Side-chain edits in a nanobody against a Streptomyces PH domain-containing protein

The target is a Streptomyces PH domain-containing protein, or possibly one domain of it: MAVDRRNSVVVDINGVAFEDHGVSVDFSWEEIRSVHYKASGNGKALMVAVIHLDGGFFECAVEAKPRERLHQWFAHLAQVLGHYRPMG

The starting binder is a nanobody (VHH): EVQLVESGGGVVQPGGSLRLSCAASGFTLGDYRMSWVRQAPGKGPEWVSSIVESWGFIYYADSVKGRFTISRDNSKNTLYLQMNSLRPEDTALYYCAREDLRSLRNRIKSSQGTLVTVSS

Predicted complex (target, then binder):
């Protein structure tokens, strides 16, 4: 789980869930085409994207405080996605 | 003001080709997710293809993969759909759509549509 004041990203056995300023969306693994993640341009945030099977594109950013947390989130995401959604 | 104007539709025989264009004004194409969507008579909308420049993604519905190619020309601020090996089931109103990047609060702006008819 990655979380800041307003946003969250959860990746678990059920799928991927985003919360962005009080708006939530959940994706089960069966409806996901792919999941991607990267650092934001300024290096302060985790960015996660879901491509839905119907072509939808959904993105959520979560600021890492302290910034070292970003490395922890990347490592955790790599492990979790490798378990539920091997990416190659 | 944001506008999307599509063109290139028409009547074509099975196996033929068409190139659709979607000219954008009031915004830069590369800053948004751009999509082609089609709607056959009596059916709901069907997503066809998308391009997301900020992530470097291009992807297609399985029904058109290998036959259709989405592209863009930044100098003309224009999105394209090259449709090859057309089939009668590709008959539909085709329109382009813009969605805001990096937001769950999608604000879709779409064009009016151009009719593609594939028949002998």
């Amino acid at each position: 789980m990655a979380v800041d004041r307003r946003n969250s990203v959860v990746v678990d056995i059920n799928g991927v869930a985003f919360e962005d300023h009080g708006v939530s969306v959940d994706f089960s693994w069966e409806e996901i085409r792919s999941v991607h993640y990267k650092a934001s341009g300024n290096g302060k945030a985790l960015m996660v994207a879901v491509i839905h099977l119907d072509g939808g594109f959904f993105e959520c950013a979560v600021e890492a405080k302290p910034r070292e947390r970003l490395h922890q989130w990347f490592a955790h995401l790599a492990q979790v996605l490798g378990h539920y959604r091997p990416m190659g | 003001e944001v506008q999307l104007v599509e063109s290139g539709g028409g009547v074509v025989q099975p196996g033929g080709s068409l190139r659709l264009s979607c000219a954008a004004s009031g915004f830069t194409l590369g800053d948004y997710r751009m999509s082609w969507v089609r709607q056959a008579p009596g059916k709901g909308p069907e997503w066809v293809s998308s391009i997301v420049e900020s992530w470097g993604f291009i992807y297609y519905a399985d029904s058109v993969k290998g036959r259709f190619t989405i592209s863009r020309d930044n100098s003309k601020n224009t999105l394209y759909l090259q449709m090859n090996s057309l089939r009668p089931e590709d008959t539909a109103l085709y329109y382009c759509a813009r969605e805001d990047l990096r937001s769950l609060r999608n604000r879709i702006k779409s064009s009016q549509g151009t009719l593609v008819t594939v028949s002998s």

The site consists mostly of target strands. Binder Trp55 lies against target His36, Tyr37, Lys38, Met47, Val48, Ala49 and Phe57, and hydrogen-bonds to Glu59. Binder Trp47 and Tyr59 cover the area around target Gly55, while binder Leu104, in CDR3, reaches target Val25 and Phe58. Numbering is sequential along each chain, with no antibody scheme, and both chains start out with an Arg33 and a Phe57.

All structures and binding effects here come from prediction, with no laboratory measurement behind them. Each candidate is made from, and compared with, the parent sequence, meaning the best design so far.

The first candidate is Val52Tyr/Arg105Ile. Binder Val52, in CDR2, rests on target Phe57, and Arg105 has no regular partner. The edits leave the predicted hold on the target far looser. No reliable bound arrangement emerges. Tyrosine may be too bulky for the valine's space, though its effect isn't isolated.

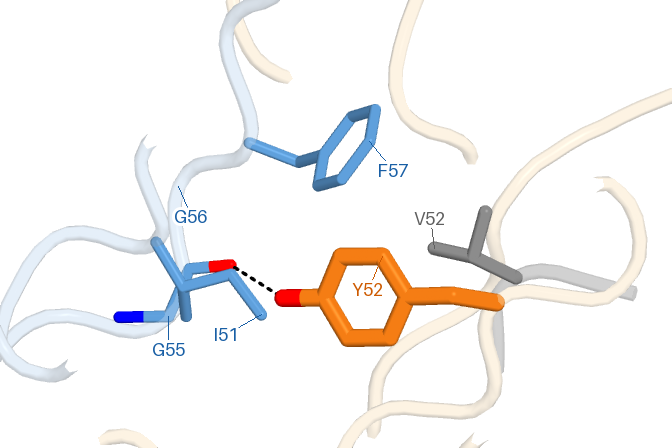
Val52Tyr near target Ile51, Gly55, Gly56 and Phe57, with the old side chain gray, the new one orange and target residues blue. Throughout, dashed lines are the polar contacts of just the one model drawn; the discussion ignores those that don't recur across predictions.

Arg102Lys/Arg105Thr replaces two CDR3 arginines, neither in steady contact with the target. Swapped into the parent sequence, the pair boosts predicted binding and is carried forward. Neither new residue finds a steady partner, so the contacts don't explain the gain.

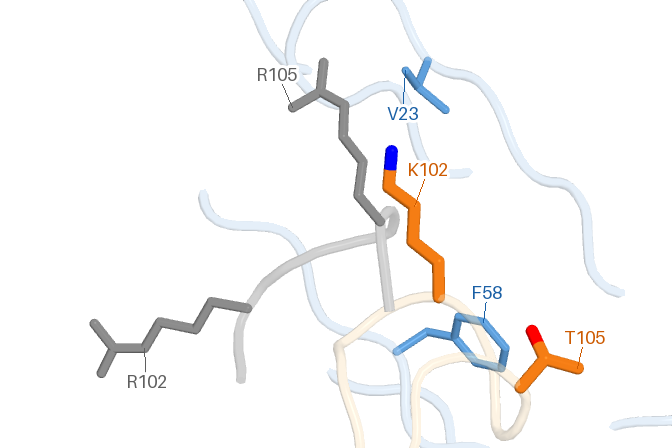
Arg102Lys/Arg105Thr near target Val23 and Phe58, with the old binder overlaid on the new pose.

Next is Tyr59Gly/Leu101Trp. Binder Tyr59 lies on target Ile51 and Gly55 and hydrogen-bonds to the Gly55 backbone, while Leu101 grazes target Phe57 and Glu59. The edits render the binder less potent in the prediction. Trp101 spreads over target Phe18, Asp20, Val23, Val25 and Phe58 and bonds to the Glu59 backbone, but Gly59 holds nothing and binder Phe57 loses target His36. Losing the tyrosine probably costs more than the tryptophan adds.

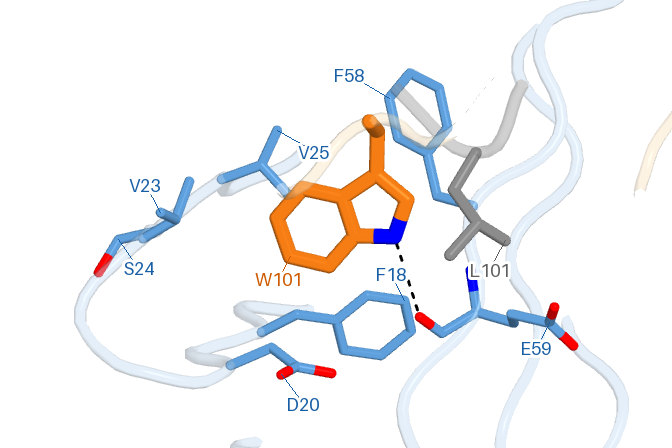
Leu101Trp with target Phe18, Asp20, Val23, Val25, Phe58 and Glu59.

The binder is then changed by Phe57His/Ser103Ala/Leu104His. Its Phe57 sits against target His36, Ile51 and Phe57, while Ser103 and, in this parent sequence, Leu104 have no lasting contacts. What follows is a large predicted impairment, with no dependable pose. A more polar ring may suit that largely nonpolar patch poorly, but the other edits could contribute.

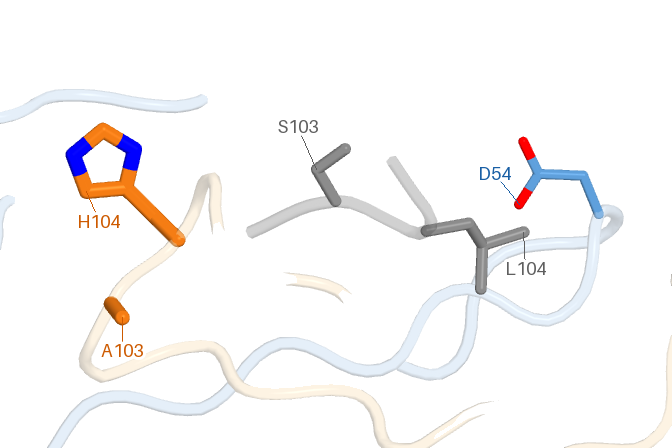
Leu104His and Ser103Ala near target Asp54, with the variant overlaid on the earlier pose.

In Arg33Asn/Ser54Asp/Leu101Phe, the outgoing Arg33, in CDR1, leans on target Phe57, Ser54 makes a backbone hydrogen bond to target Lys38, and Leu101 skims target Phe57 and Glu59. Prediction places this candidate about level with the parent sequence, which stays. Asn33 only brushes target Phe57, and Phe101 has no steady contact. Asp54 keeps the bond despite the like charge of target Glu59 nearby, plausibly because a backbone bond needs no particular side chain.

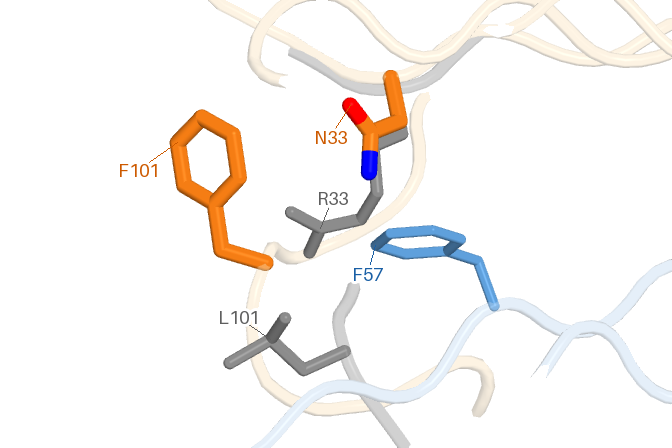
Leu101Phe and Arg33Asn near target Phe57, with the old binder overlaid on the new pose.

Val52Ile/Gly56Asp/Leu104Phe alters the valine on target Phe57 and two binder residues without regular partners. It leaves the modelled hold looser. Ile52 still meets target Phe57, Asp56 engages nothing, and Phe104 covers target Phe18, Asp20, Val23, Val25 and Phe58. These contacts don't account for the loss, which might come from extra bulk at 52 or from losing a flexible loop glycine.

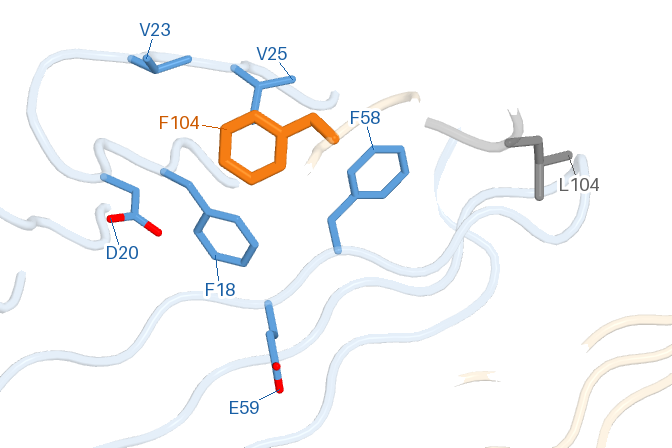
Leu104Phe with target Phe18, Asp20, Val23, Val25 and Phe58, the old binder overlaid on the new pose.

Leu101Thr/Lys102Arg replaces a leucine that grazes target Phe57 and Glu59 and a lysine with no steady contact. Put into the parent sequence, it does not appreciably alter predicted binding and isn't kept. Thr101 grazes the same pair and Arg102 just reaches target Asp20, contacts probably too light to matter.

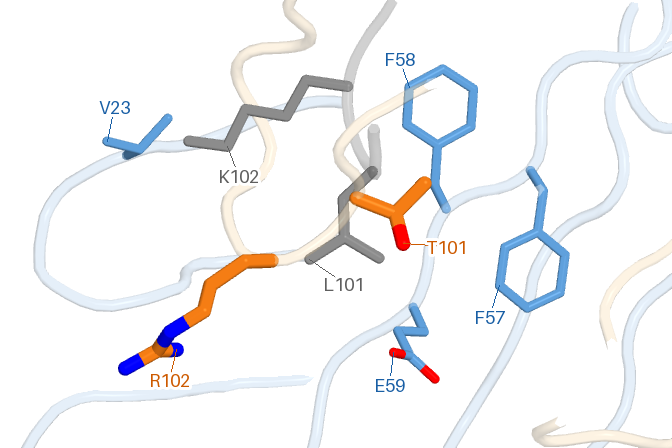
Leu101Thr/Lys102Arg with target Val23, Phe57, Phe58 and Glu59.

Val52Ile/Ser54Arg/Trp55Asp changes three CDR2 residues: the valine on target Phe57, the serine bonded to target Lys38, and the tryptophan lying across the strands. It renders the binder less potent, as modelled, and its placement becomes uncertain. A small, charged aspartate is unlikely to replace a broad indole, especially beside target Glu59, though the blame may be shared.

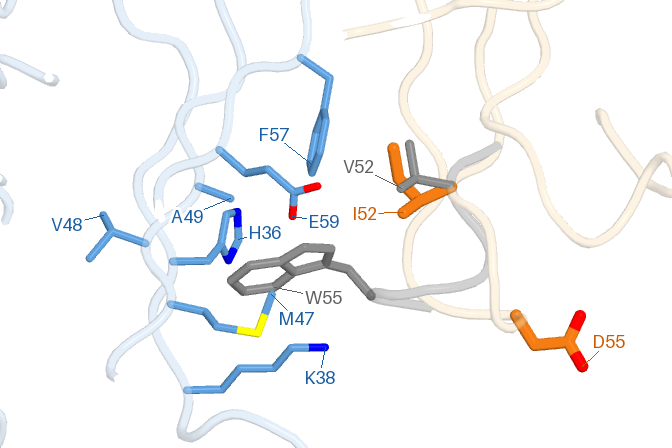
Trp55Asp and Val52Ile overlaid on the earlier pose, by target His36, Lys38, Ala49, Phe57 and Glu59.

With Trp55Phe/Leu101Lys, the binder changes at that same tryptophan and at the leucine skimming target Phe57 and Glu59. The predicted result is impairment. The binder adopts a different pose, where Lys101 forms a salt bridge with target Asp20 and Phe55 has no stable contact. This suggests that an aromatic ring alone may not secure position 55.

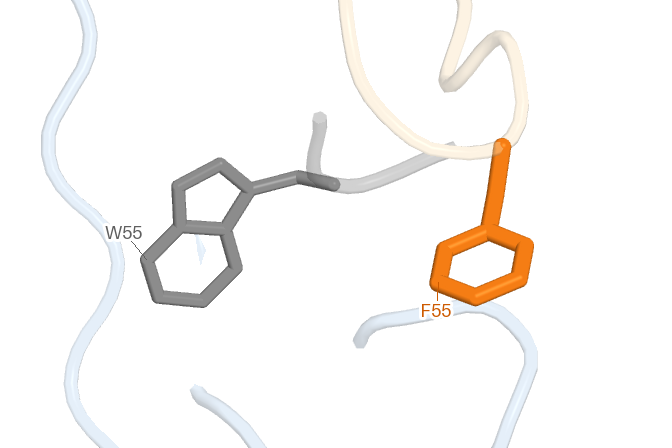
Trp55Phe, with the old binder overlaid on the new pose and no target residue near enough to draw.

Phe57Ile/Ser103Gly replaces the binder ring resting on target His36, Ile51 and Phe57, plus a serine with no regular partner. Prediction places it above the parent sequence, and both edits carry forward. Ile57 keeps target His36 and Ile51, while Gly103 has no steady contact. A compact hydrophobic group may fit better, or glycine may relax CDR3; the two can't be separated here.

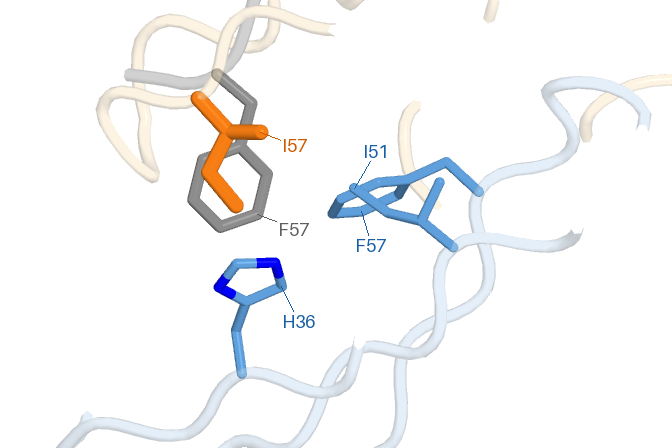
Binder Phe57Ile with target His36, Ile51 and Phe57.

Ile57Gln/Lys102Asn exchanges that isoleucine on target His36 and Ile51, along with the unengaged lysine. The computed hold ends up far looser, and no convincing complex forms. As with histidine earlier, a polar group at binder position 57 is the likely liability, since burying it means shedding water without an obvious reward.

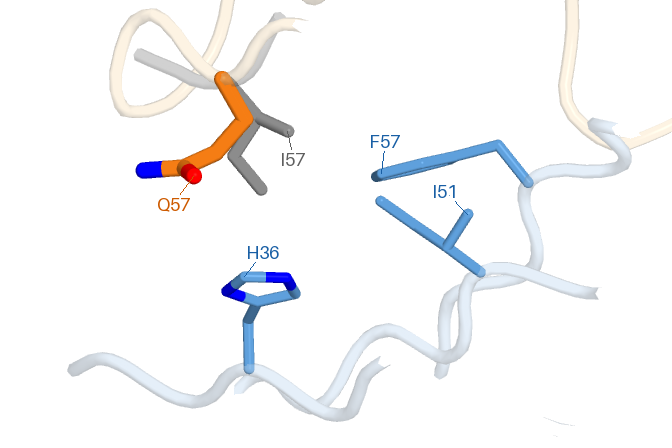
Ile57Gln overlaid on the earlier pose, by target His36, Ile51 and Phe57.

In Val52Leu/Trp55Met/Leu104Glu, the old valine touches target Phe57, the tryptophan spans the patch around target Ala49, and the leucine now brushes target Phe58. Swapped in, these edits severely impair predicted binding. There is no trustworthy pose to inspect. Flexible methionine lacks the indole's flat face and hydrogen-bond donor, and leucine may crowd position 52, so either could be responsible.

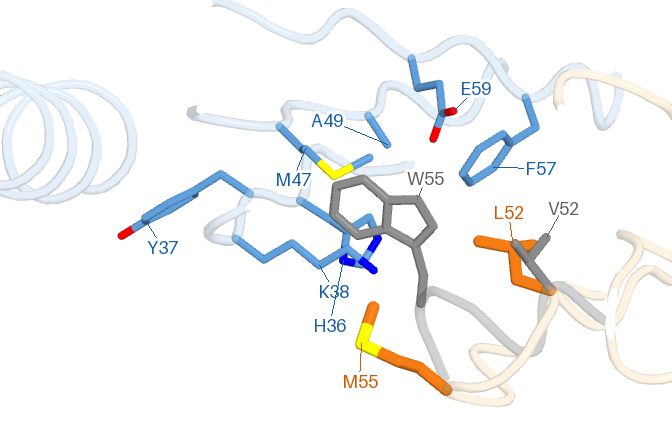
Trp55Met and Val52Leu overlaid on the earlier pose, by target His36, Lys38, Met47, Ala49 and Phe57.

Arg33Phe/Trp55Asp involves the same tryptophan and binder Arg33, which here hydrogen-bonds to the target Gly55 backbone and lies along target Gly56 and Phe57. The pair renders the binder far less potent by prediction, without a settled position on the target. The arginine's bond becomes impossible, but replacing the broadly engaged indole with a charge seems the larger cost.

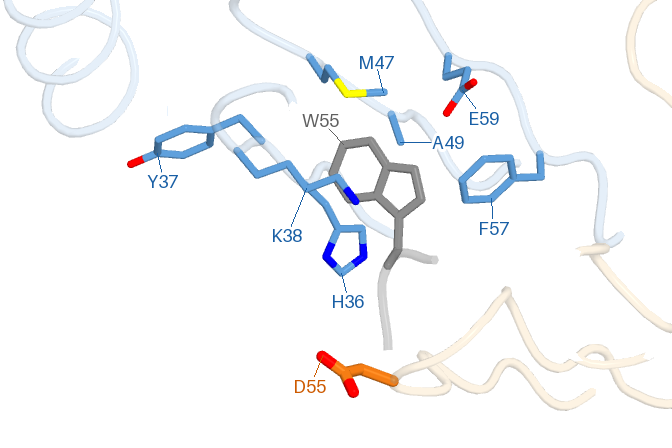
Trp55Asp overlaid on the earlier pose, by target His36, Tyr37, Lys38, Phe57 and Glu59.

The binder next takes Ser54Glu/Trp55Tyr, at the residues hydrogen-bonded to target Lys38 and Glu59 respectively. What follows is weaker predicted binding. Tyr55 keeps the Glu59 bond and much of the packing but misses target Met47 and Val48. Glu54 loses the backbone bond and brings negative charge near target Glu59, and binder Arg33 slips off target Gly56. Incomplete filling and repulsion may both contribute.

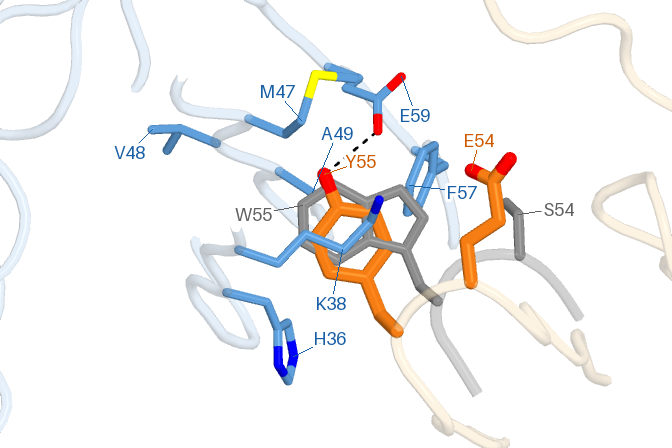
Ser54Glu/Trp55Tyr with target His36, Lys38, Met47, Val48 and Glu59.

Val52Leu/Leu101Phe edits the valine resting on target Phe57 and the leucine grazing target Phe57 and Glu59. Computation puts it far below the parent sequence. Both new side chains meet target Phe57, and binder Arg33 loses target Gly56. Since Phe101 appeared earlier in a neutral candidate, suspicion falls on leucine's shape at 52, though the contacts hardly explain so large a drop.

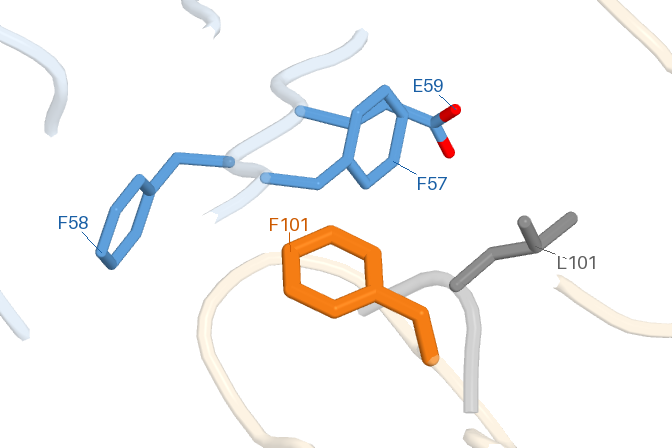
Leu101Phe with target Phe57, Phe58 and Glu59.

Ser54Trp/Leu101His replaces the serine bonded to target Lys38 and the same lightly engaged leucine. It leaves the expected hold about as it was, and isn't adopted. Trp54 retains the backbone bond, lies against target Phe57 and Glu59, and hydrogen-bonds to the latter. Binder His101 and Leu104 both settle on target Phe58. Position 54 apparently has room, yet the added contacts bring no net gain.

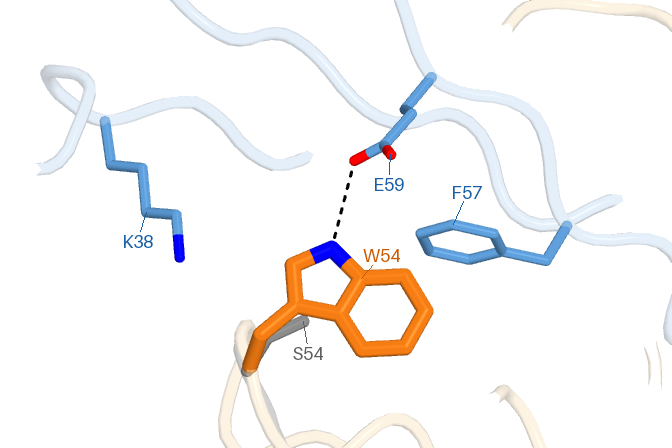
Ser54Trp with target Lys38, Phe57 and Glu59.

Arg33Ala/Lys102Arg changes the binder arginine that bonds to target Gly55 and lies on Gly56 and Phe57, plus the unengaged lysine. Introduced into the parent sequence, it makes little difference to predicted binding and isn't kept. Ala33 still touches target Phe57, Arg102 brushes target Asp20 and Glu59, and binder Asp62 loses its salt bridge to target Arg33. The binder arginine's hydrogen bond therefore looks dispensable.

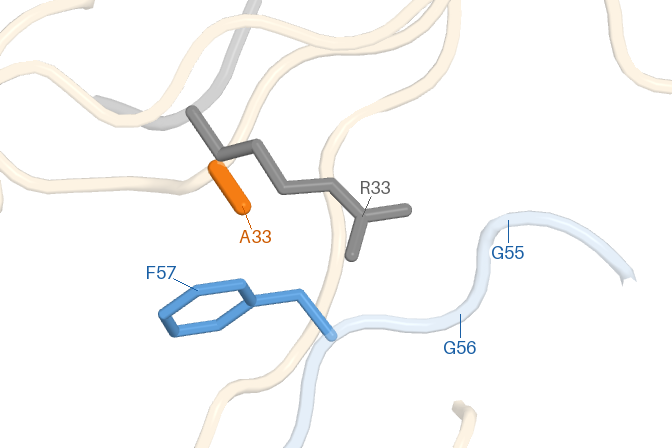
Binder Arg33Ala with target Gly55, Gly56 and Phe57.

Trp55Ile/Leu101Asp/Leu104Thr replaces the strand-spanning tryptophan and two leucines that between them skim target Phe57, Phe58 and Glu59. It renders the modelled binder much less potent, with no credible placement. Isoleucine is hydrophobic but probably too small for the tryptophan's patch, and Asp101 could also repel target Glu59.

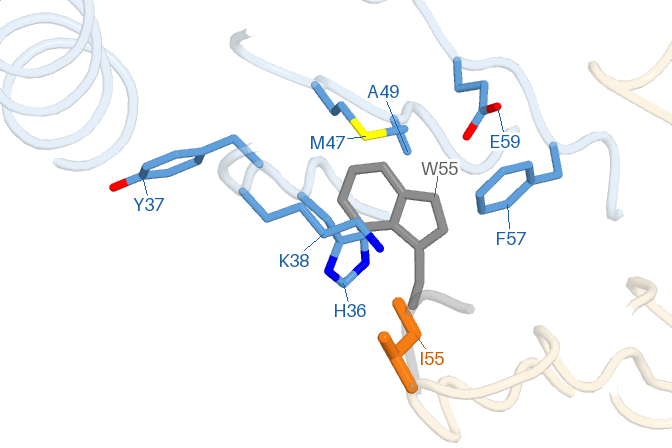
Trp55Ile overlaid on the earlier pose, by target His36, Lys38, Met47, Ala49 and Phe57.

The binder is changed by Leu101Thr/Lys102Arg/Thr105Arg, where only the old leucine touches the target, lightly, at Phe57 and Glu59. What follows is enhanced predicted binding, and the edits are kept. Thr101 sits against both residues and hydrogen-bonds to target Glu59, which Arg102 brushes, and Arg105 rests on target Val23. Binder Leu104 gains target Glu19, and binder Asn106 bonds to the target Phe57 backbone. The first two edits were neutral together earlier, so Arg105 may help seat CDR3, but that comparison used a different parent sequence.

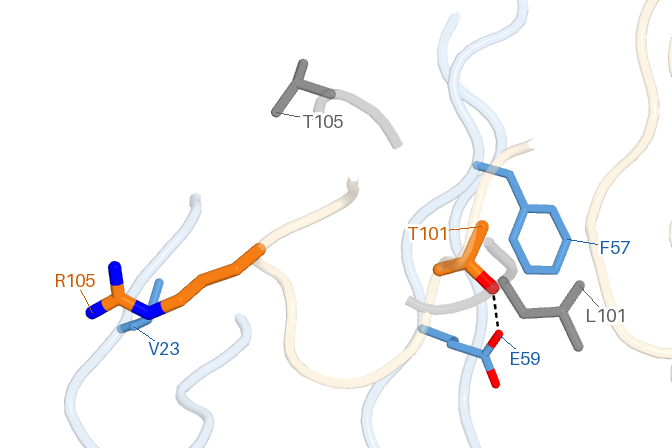
Leu101Thr and Thr105Arg with target Val23, Phe57 and Glu59.

That candidate is the best overall, predicted to bind far better than the start: EVQLVESGGGVVQPGGSLRLSCAASGFTLGDYRMSWVRQAPGKGPEWVSSIVESWGIIYYADSVKGRFTISRDNSKNTLYLQMNSLRPEDTALYYCAREDTRGLRNRIKSSQGTLVTVSS

Its net edits are Phe57Ile/Leu101Thr/Ser103Gly, since positions 102 and 105 have returned to arginine.

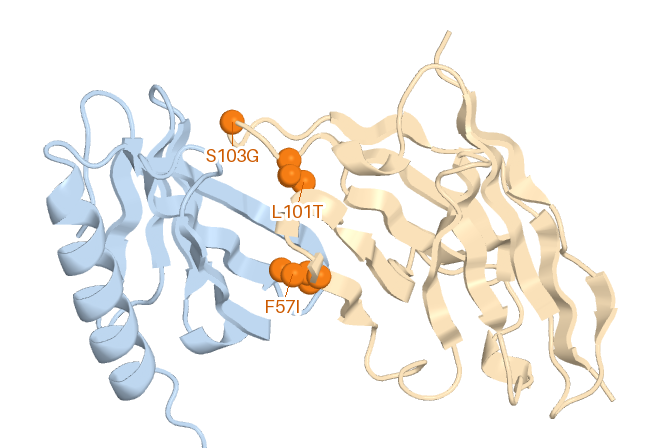
The final complex, with the target pale blue, the binder pale orange and side chains that differ from the start as orange spheres.

For this target, the predictions favor tryptophan at binder position 55, covering the strands around target His36, Met47 and Ala49 while bonding to Glu59. Every candidate replacing it fares worse, though always alongside other edits. Around it, they favor a small valine at 52 against target Phe57, a hydrophobic residue such as isoleucine at 57 against target His36, and tyrosine at 59 on target Ile51 and Gly55. Binder Trp47 and Asp62 also meet target Arg33, but neither is varied.

Binder positions 33 and 54 look more tolerant, with the neutral variants at 54 preserving the backbone bond to target Lys38. In CDR3, the favored combination puts Thr101 by target Glu59, glycine at 103, and Leu104 and Arg105 on the patch around target Val23. The predictions argue against smaller or charged residues at 55, extra bulk at 52, polar groups at 57 and stripping the side chain from 59. They also give no reason to add aromatics merely to cover more surface, since none of the candidates that do so beats its parent sequence.